The starting design was an antibody Fv (VH and VL) that sat against the helices of YcgZ, a two-component-system connector protein from an unclassified Erwinia. The structures and binding effects described here all came from computation, with nothing measured at the bench.

Target sequence: MRQSGHESENAENHSHFISSPSLPSQQETMGKIVVEILRSGEPLNRKSLCARLLGHLEAASSQEQERHYHQLIELLFGRT

Starting design: VH: QVQLQQSGAELMKPGASVKISCKATGYTFTYSSWEWVKQRPGHGLEWIGEIDFSSGNAHYNEKFKGKATFTADKSSNTAYMQLSSLTSEDSAVYYCARLHKIPNIPVLYWGQGTSVTVSS VL: DIKMTQSPSSMYASLGERVTITCKASQDVNDGVNWFQQKPGKSPKTLIYRADFPMDGVPSRFSGSGSGQDYSLTISSLEYEDMGIYYCLQNEQDPATFGSGTKLEIK

Structure prediction before any mutation:
């Protein structure tokens, strides 16, 4: 239902009512990967980030996962 | 990870045509194409061309226009390359590969190769 | 078409030796260079993409470098499993074009 006296909210705007897994935000995914790299003792740089993102992309099982990681790699290389 | 299985070796006569298949298994990456590459013993590798997975549009290296024809069957996740009017210069190992069209870093995953021998 | 001039065409090296293979493009290819390894009777295996990005699972002794027209693949300490033929590929401009290969043998 559109707004008829309540704020327009998308399920993706809430941390809360998620009853089943949904894709994390771009920030959540990148944050997780950065932490994994730092904890592993690998250098944190574009190469290590890209390698992890490619690994996830190759493990994708849906079009939505594919798009998510594809867009993060685009972001990593700063497409303008 | 995608796995590519190509059809078996072919022994052909000059003037014949041959069709090589390449079946992908595993998750099919949407932003991808099938690539075809020729390798003659001791002569390195030549790019023949590609067919886009989603659109089915084919693009050919000018050297192979009229020699190679690409098709694909999306439902069976199988691509085909037909070589026409075979000569001894067509004797080679032919690879299919899957190109993941990642912006700025396209990545290739290779099939096992198909040997074609043309003898008179 | 962009010509990729790869050298040497073949070489012998000892275990533990540092090995460098070079490719020169006939024009600037903007880091659109990839390196493949092919062992006898096997399909090519991608090692390095975009000049210096290693594929996942590629041993750290392999590294790529270069820019513009001049690119290199280096094996910092040669091991027996590294024998084979190495190719460079430019994919900046169609048609994609390959170097002629470098056969690497252990002496």
């Amino acid at each position: 239902m559109r707004q008829s006296g309540h704020e327009s909210e998308n399920a993706e705007n809430h941390s809360h009512f998620i009853s089943s897994p949904s894709l994390p935000s771009q920030q959540e995914t990148m944050g997780k990967i950065v932490v994994e790299i730092l904890r592993s003792g690998e250098p944190l740089n574009r190469k290590s980030l890209c390698a992890r993102l490619l690994g996830h992309l190759e493990a994708a099982s849906s079009q939505e996962q594919e798009r998510h990681y594809h867009q993060l790699i685009e972001l990593l290389f700063g497409r303008t | 990870q995608v796995q590519l299985q190509q059809s078996g070796a072919e022994l052909m006569k000059p003037g014949a045509s041959v069709k090589i298949s390449c079946k992908a298994t595993g998750y099919t990456f949407t932003y991808s194409s099938w690539e075809w590459v020729k390798q003659r013993p001791g002569h390195g590798l030549e790019w023949i061309g590609e067919i886009d997975f989603s659109s089915g549009n084919a693009h050919y290296n000018e050297k192979f226009k009229g020699k190679a024809t690409f098709t694909a069957d999306k439902s069976s996740n199988t691509a085909y390359m037909q070589l026409s009017s075979l000569t001894s210069e067509d004797s080679a190992v032919y690879y299919c590969a899957r190109l993941h069209k990642i912006p700025n870093i396209p990545v290739l995953y290779w099939g096992q190769g198909t040997s074609v021998t043309v003898s008179s | 078409d962009i010509k990729m001039t790869q050298s040497p065409s073949s070489m012998y090296a000892s275990l533990g030796e540092r090995v460098t293979i070079t490719c020169k493009a006939s024009q600037d290819v903007n880091d659109g260079v990839n390196w493949f390894q092919q062992k006898p009777g096997k399909s090519p295996k991608t090692l390095i993409y975009r000049a210096d990005f290693p594929m996942d699972g590629v041993p750290s002794r392999f590294s790529g470098s270069g820019s513009g027209q001049d690119y290199s693949l280096t094996i910092s300490s040669l091991e027996y499993e590294d024998m084979g033929i190495y190719y460079c590929l430019q994919n900046e401009q169609d048609p994609a074009t390959f170097g002629s290969g470098t056969k690497l043998e252990i002496k």

Each chain is numbered sequentially, not by an antibody scheme. Binder residues carry VH or VL, and unprefixed residues belong to YcgZ.

CDR-H1 lay along L57 to H70, with VH Y27, VH T30 and VH Y31 all hydrogen bonding to E66. From CDR-H3, VH I105 rested on a hydrophobic patch formed by L54, I73 and F77. VL Y49, VL R50 and VL F53 bordered that patch, and VL D52 made a salt bridge with K47. Each mutant was compared with the reference, the best design up to that point.

The first mutant, VH F29->Q + VH I105->V, left predicted affinity essentially unchanged. The glutamine gave up the ring's contact with E66 but hydrogen bonded to the L57 backbone, while the smaller valine still covered the hydrophobic patch. The binder moved, gaining contacts with M1 and losing some at VH Y27, so gains and losses may have cancelled. The starting design remained the reference.

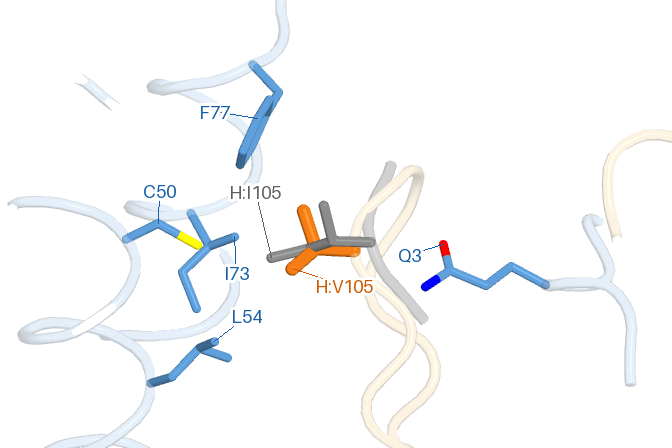
VH I105->V beside L54, I73 and F77, with the old side chain gray, the new one orange and target residues blue. Throughout, dashed lines are the polar contacts of just the one model drawn; a bond that most other predictions lack is treated as absent in the text.

VH T30->I + VH Y31->L ranked about level with the reference and was not kept. Isoleucine has no hydroxyl, so the side-chain hydrogen bonds to Q63 and E66 disappeared, although it still touched Q63. Despite a change in pose, both positions kept their backbone bonds to E66, and leucine took over against H70, suggesting that this site did not require a ring.

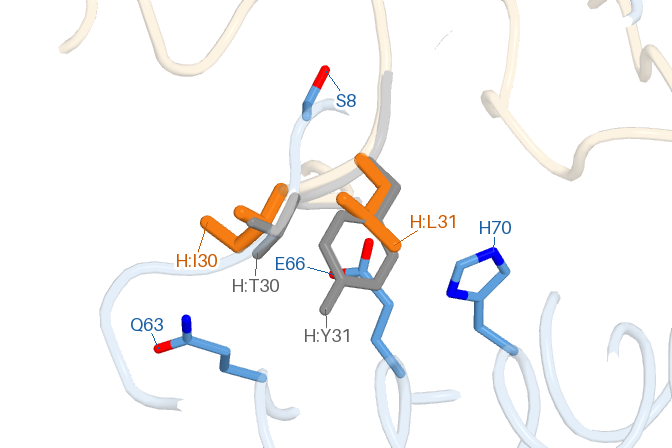
VH T30->I + VH Y31->L near Q63, E66 and H70.

Predicted binding was weaker for VH H100->E + VL R50->F + VL D52->S, which could not be placed reliably on the target. VH H100 had made no lasting contact, but VL R50 had lain against F77, and VL D52 had paired with K47. Neutral serine cannot form that salt bridge, one plausible cost among the three changes.

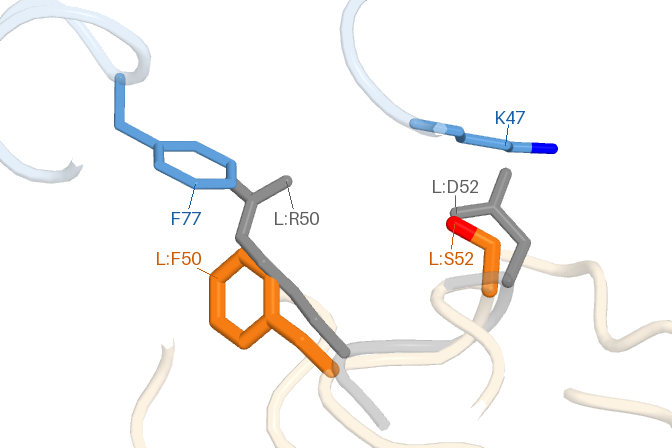
VL R50->F + VL D52->S overlaid on the reference pose, near K47 and F77.

With VH F29->Q + VH Y31->L + VH S33->T + VH I105->V, predicted affinity increased. VH Q29 bonded to the L57 backbone, VH L31 lay against E66 and H70, and VH V105 added C50 to its neighbors. The binder resettled so that VH E35, VH W47 and VH E50 met M1 at the target's N-terminus. Three of these mutations had appeared in neutral mutants, and VH T33 stayed off the target, so the benefit may have depended on the combination. This became the reference.

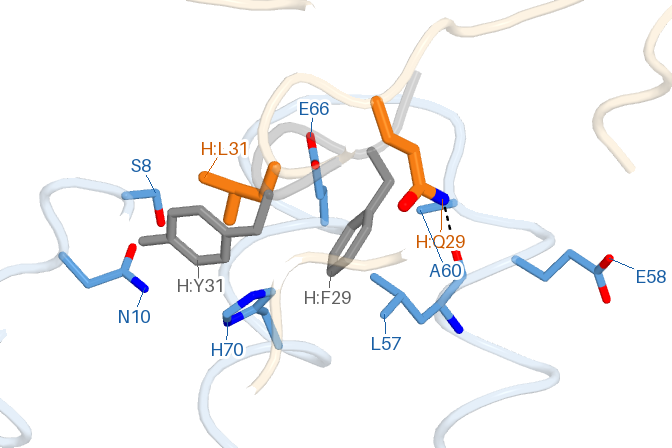
VH F29->Q + VH Y31->L near L57, E66 and H70.

VH L31->K + VH Y109->F + VL Y49->L + VL R50->K was predicted to diminish binding sharply, and no dependable pose emerged. All four original residues had touched the target: VH L31 at E66 and H70, VH Y109 at E58, VL Y49 at C50 and L54, and VL R50 at F77. Even conservative substitutions alter shape, but the loss could not be traced to any one.

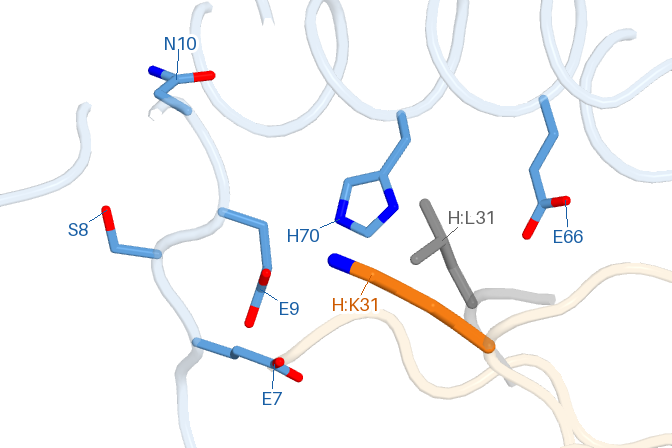
VH L31->K near E66 and H70.

The next mutant, VH H100->F + VH P106->Y + VL D94->A, ranked worse. The phenylalanine kept contact with L57 and reached E58, but the tyrosine lost the proline's contact with Q3. Alanine could not replace the hydrogen bonds from VL D94 to the backbone of M1 and R2. As the binder moved, VH E35 and VH W47 also released M1, pointing to a looser hold on the N-terminus.

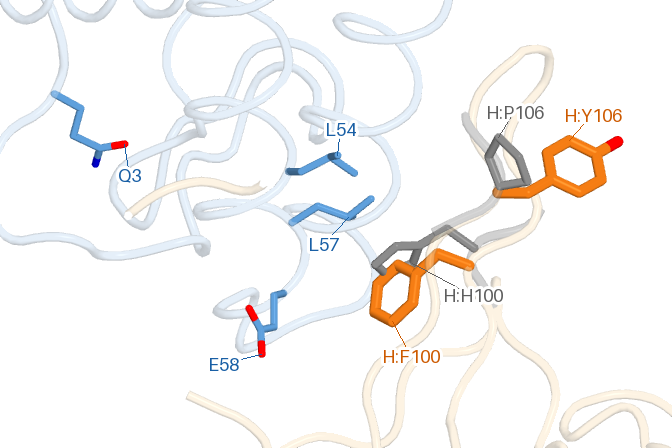
VH H100->F + VH P106->Y near Q3, L57 and E58.

Predicted affinity decreased with VH Y27->F + VH L108->F + VL Y49->G + VL P54->I. VH Y27 had lain along S61 to Q63 and hydrogen bonded to Q63 and E66, whereas phenylalanine, lacking the hydroxyl, fell out of contact. Glycine left nothing to cover C50 and L54, and VL I54 only grazed K47. VH F108 still met M1, so the other three sites offered likelier explanations.

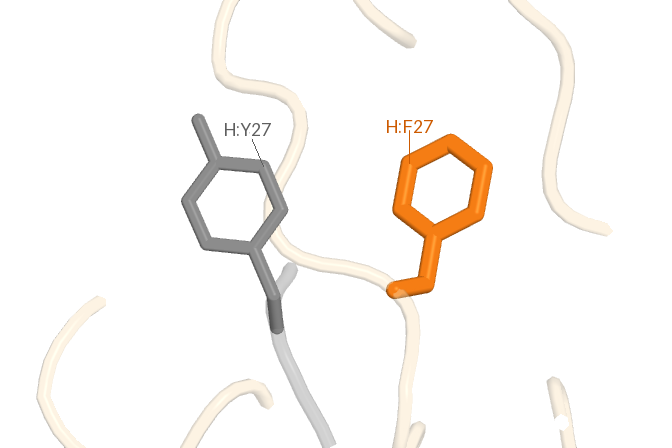
VH Y27->F, with no target residue near enough to be drawn.

For VH L108->G + VL A96->V, predicted binding was much weaker, and the complex could not be modelled with confidence. Both original side chains had touched M1. Glycine removed a nonpolar surface and valine added bulk, so either could have spoiled the fit around the methionine.

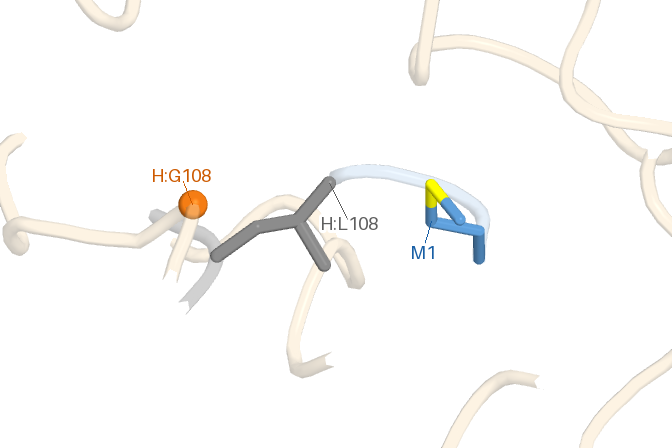
VH L108->G overlaid on the reference pose, next to M1.

VH P103->G + VL D94->L also ranked below the reference. The proline had only brushed Q3 and E74, and glycine made no lasting contact. Leucine, like alanine before it, could not hydrogen bond to the backbone of M1 and R2. The binder shifted, and VH E35, VH W47 and VH E50 lost M1, consistent with the aspartate helping to hold the terminus.

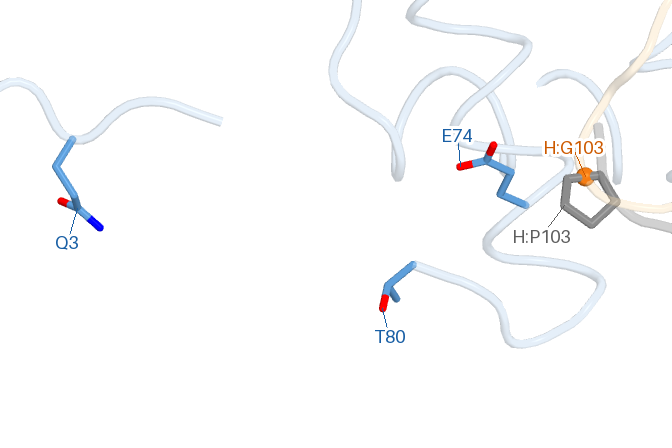
VH P103->G near Q3, E74 and T80.

VH W34->R + VL G32->L was predicted to boost binding and became the reference. Neither new side chain engaged the target consistently, and the glycine had only skimmed Q3. Elsewhere, VH R98 gained a salt bridge with E58, while VH Q29 lost its packing against L57 and VH T30 its side-chain bond to E66. The benefit was presumably indirect, since contacts at the mutated sites did not explain it.

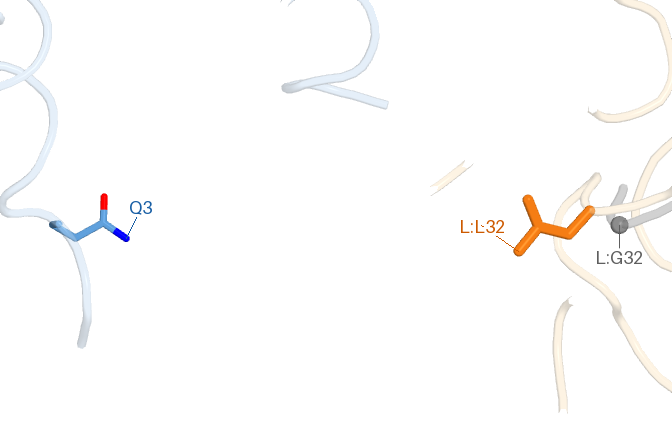
VL G32->L beside Q3.

Predicted affinity fell steeply for VH Q29->I + VH L31->I + VH K101->N + VL D52->T, leaving no trustworthy pose. The lysine had been only marginally near H70 and E74. However, isoleucine lacks the amide of VH Q29, which had bonded to L57, and its early branching may have fitted poorly where VH L31 met E66, R67 and H70. Threonine also removed the charge that paired with K47.

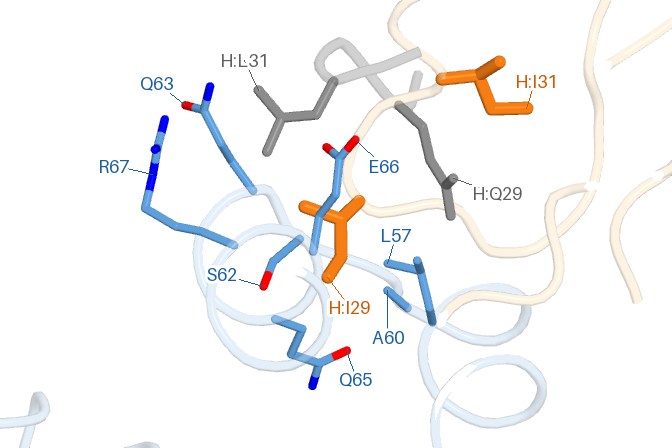
VH Q29->I + VH L31->I overlaid on the reference pose, near L57, E66 and R67.

VL Y49->D + VL F53->L ranked far worse, and its placement was likewise uncertain. The tyrosine had covered C50 and L54, and the phenylalanine had spanned R46, K47, C50 and F77. A carboxylate is costly to bury against nonpolar residues, and leucine offers less surface than a ring, so both changes may have contributed.

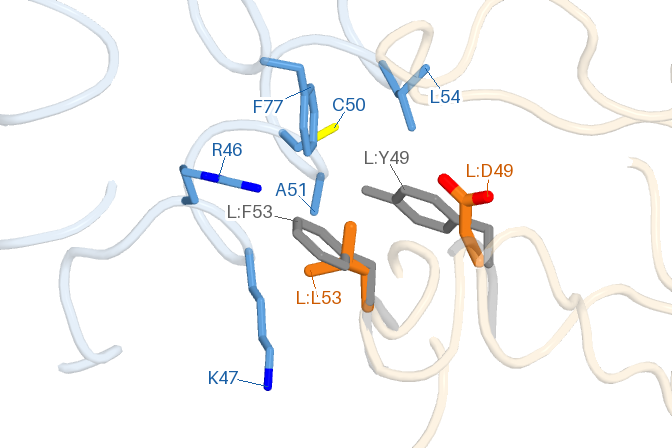
VL Y49->D + VL F53->L overlaid on the reference pose, near K47, C50, L54 and F77.

VH P106->I + VL N30->Y + VL A51->T was predicted to diminish binding. None of these positions held a lasting target contact in either this mutant or the reference. Altered loop shape was possible, but the contacts gave no explanation.

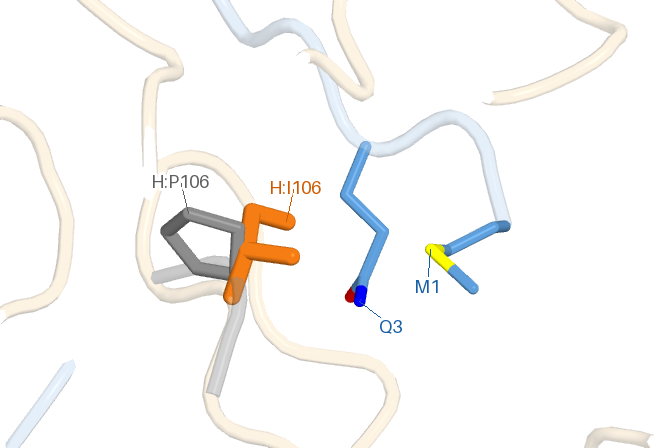
VH P106->I near M1 and Q3.

Predicted binding was stronger with VH N104->D + VL D31->L + VL Q93->E, and all three were carried forward. The asparagine had merely grazed T80, whereas the similarly sized aspartate formed a salt bridge with R79 and a backbone hydrogen bond with Q3. VH P103 also met R79, and VL E92 bonded to S4, although VH T30 lost its bond to Q63. VL L31 stayed clear of the target and VL E93 only brushed R2. The new charge pair was thus the most plausible cause, though it was not tested alone.

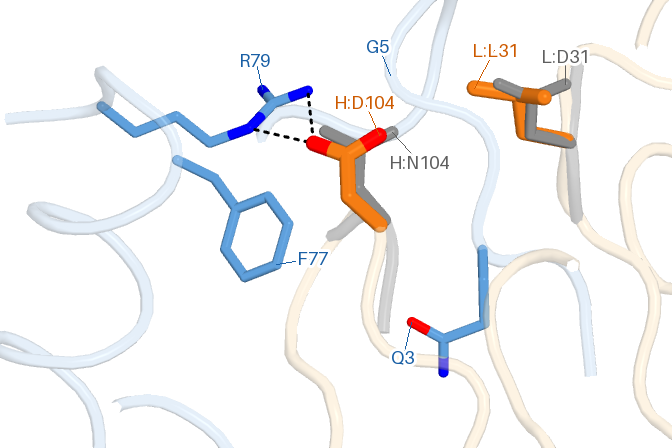
VH N104->D + VL D31->L, with target residues Q3, F77 and R79.

VH T30->N + VL L32->D + VL Y49->I + VL R50->K brought a large drop in predicted affinity, with no reliable pose. In the reference, VH T30 bonded to E66 through its backbone, VL L32 now touched Q3 and S4, and VL R50 lay on F77, though close to the like-charged R46. Lysine kept that positive charge, and isoleucine removed the ring over C50 and L54. Every mutant lacking VL Y49 had ranked worse, always alongside other changes.

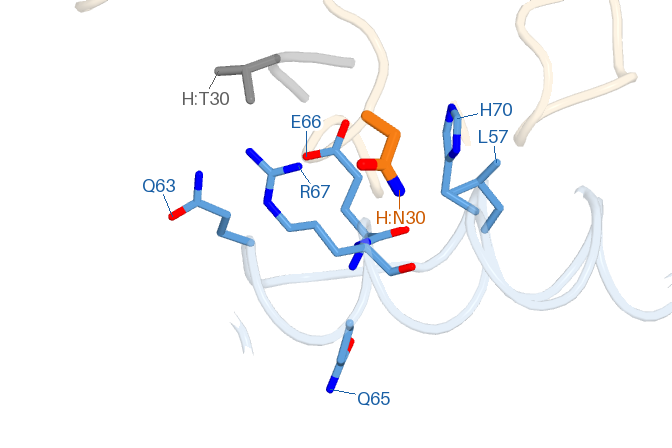
VH T30->N overlaid on the reference pose, near Q63 and E66.

Predicted affinity decreased for VH L31->V + VH P103->A + VL D94->F. The shorter valine lost R67, H70 and the backbone bond to E66, and alanine scarcely reached R79. Phenylalanine became the third nonpolar replacement for VL D94 to lose the bonds to M1 and R2, again with VH contacts to M1 disappearing. A regained bond from VH T30 to E66 evidently did not compensate.

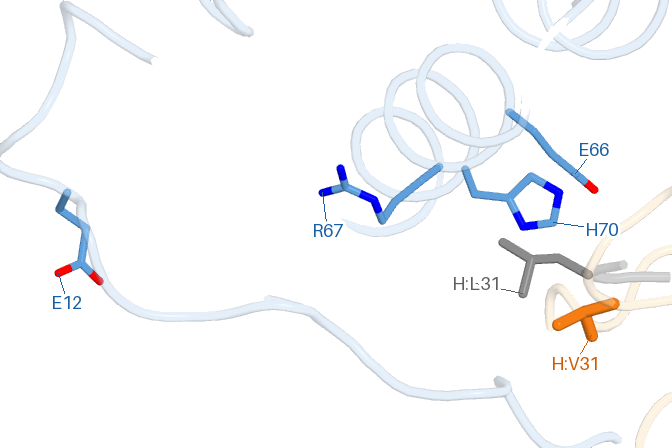
VH L31->V near E66, R67 and H70.

VH A58->T + VH P103->G ranked worse than the reference. VH position 58 stayed off the target, while glycine lost the proline's contact with R79 and only grazed Q3. Both VH L99 and VH D104 lost their interactions with Q3. Proline restricts the backbone and glycine frees it, so CDR-H3 may have become less well organized.

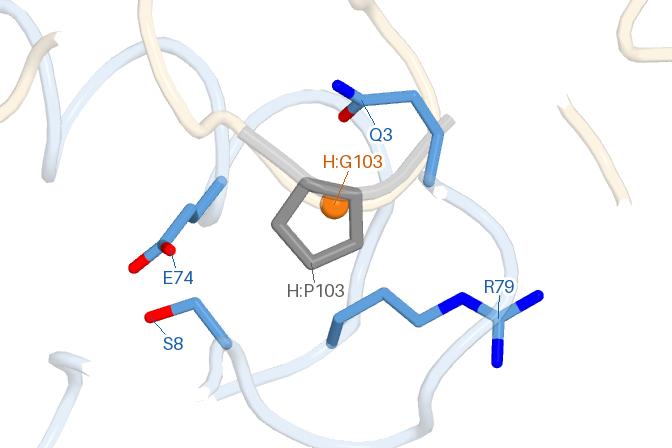
VH P103->G near Q3, E74 and R79.

With VH P103->G + VL N30->Y, predicted binding was far weaker. Neither new residue held the target. VH V105 gained I73, but the R79 contact at VH position 103 was gone, and VH L99, VH H100 and VH D104 all lost hold of Q3. The repeated pattern implicated the glycine, although the contacts did not clearly explain the larger penalty here.

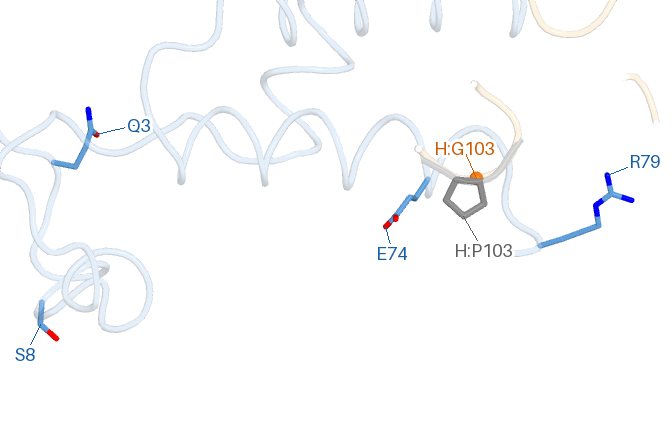
VH P103->G, with target residues Q3, S8, E74 and R79.

The best design overall was therefore the reference established by VH N104->D + VL D31->L + VL Q93->E. It also carried VH F29->Q + VH Y31->L + VH S33->T + VH I105->V and VH W34->R + VL G32->L. It ranked far better than the start, with moderate confidence in its predicted interface.

Final design: VH: QVQLQQSGAELMKPGASVKISCKATGYTQTLSTREWVKQRPGHGLEWIGEIDFSSGNAHYNEKFKGKATFTADKSSNTAYMQLSSLTSEDSAVYYCARLHKIPDVPVLYWGQGTSVTVSS VL: DIKMTQSPSSMYASLGERVTITCKASQDVNLLVNWFQQKPGKSPKTLIYRADFPMDGVPSRFSGSGSGQDYSLTISSLEYEDMGIYYCLQNEEDPATFGSGTKLEIK

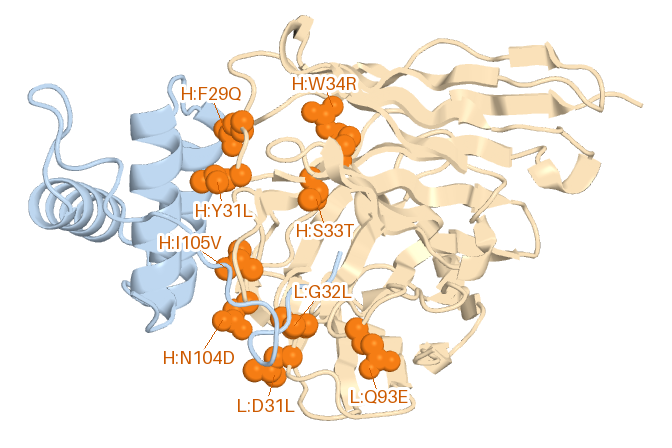
The final complex, with YcgZ pale blue, the binder pale orange and side chains that differ from the start as orange spheres.

On the target's helices, the predictions favored nonpolar cover for C50, L54, I73 and F77, supplied by VH I102, VH V105 and the rings of VL Y49 and VL F53. Toward L57 and E66, they favored hydrogen-bonding side chains at VH Y27 and VH Q29, with leucine at VH position 31 reaching H70. Complementary charges surrounded this surface: VL D52 with K47, VH R98 with E58 and VH D104 with R79.

At the target's N-terminus, the favored arrangement was a close fit around M1, including VH W47, VH L108 and VL A96, with VL D94 accepting backbone hydrogen bonds and VH P103 apparently steadying CDR-H3 beside Q3.

Because mutations came in groups, these preferences remained inferences. The predictions argued against removing the VL rings, neutralizing VL D52, making VL D94 nonpolar, putting a beta-branched residue at VH position 31, or placing glycine at VH position 103 or 108.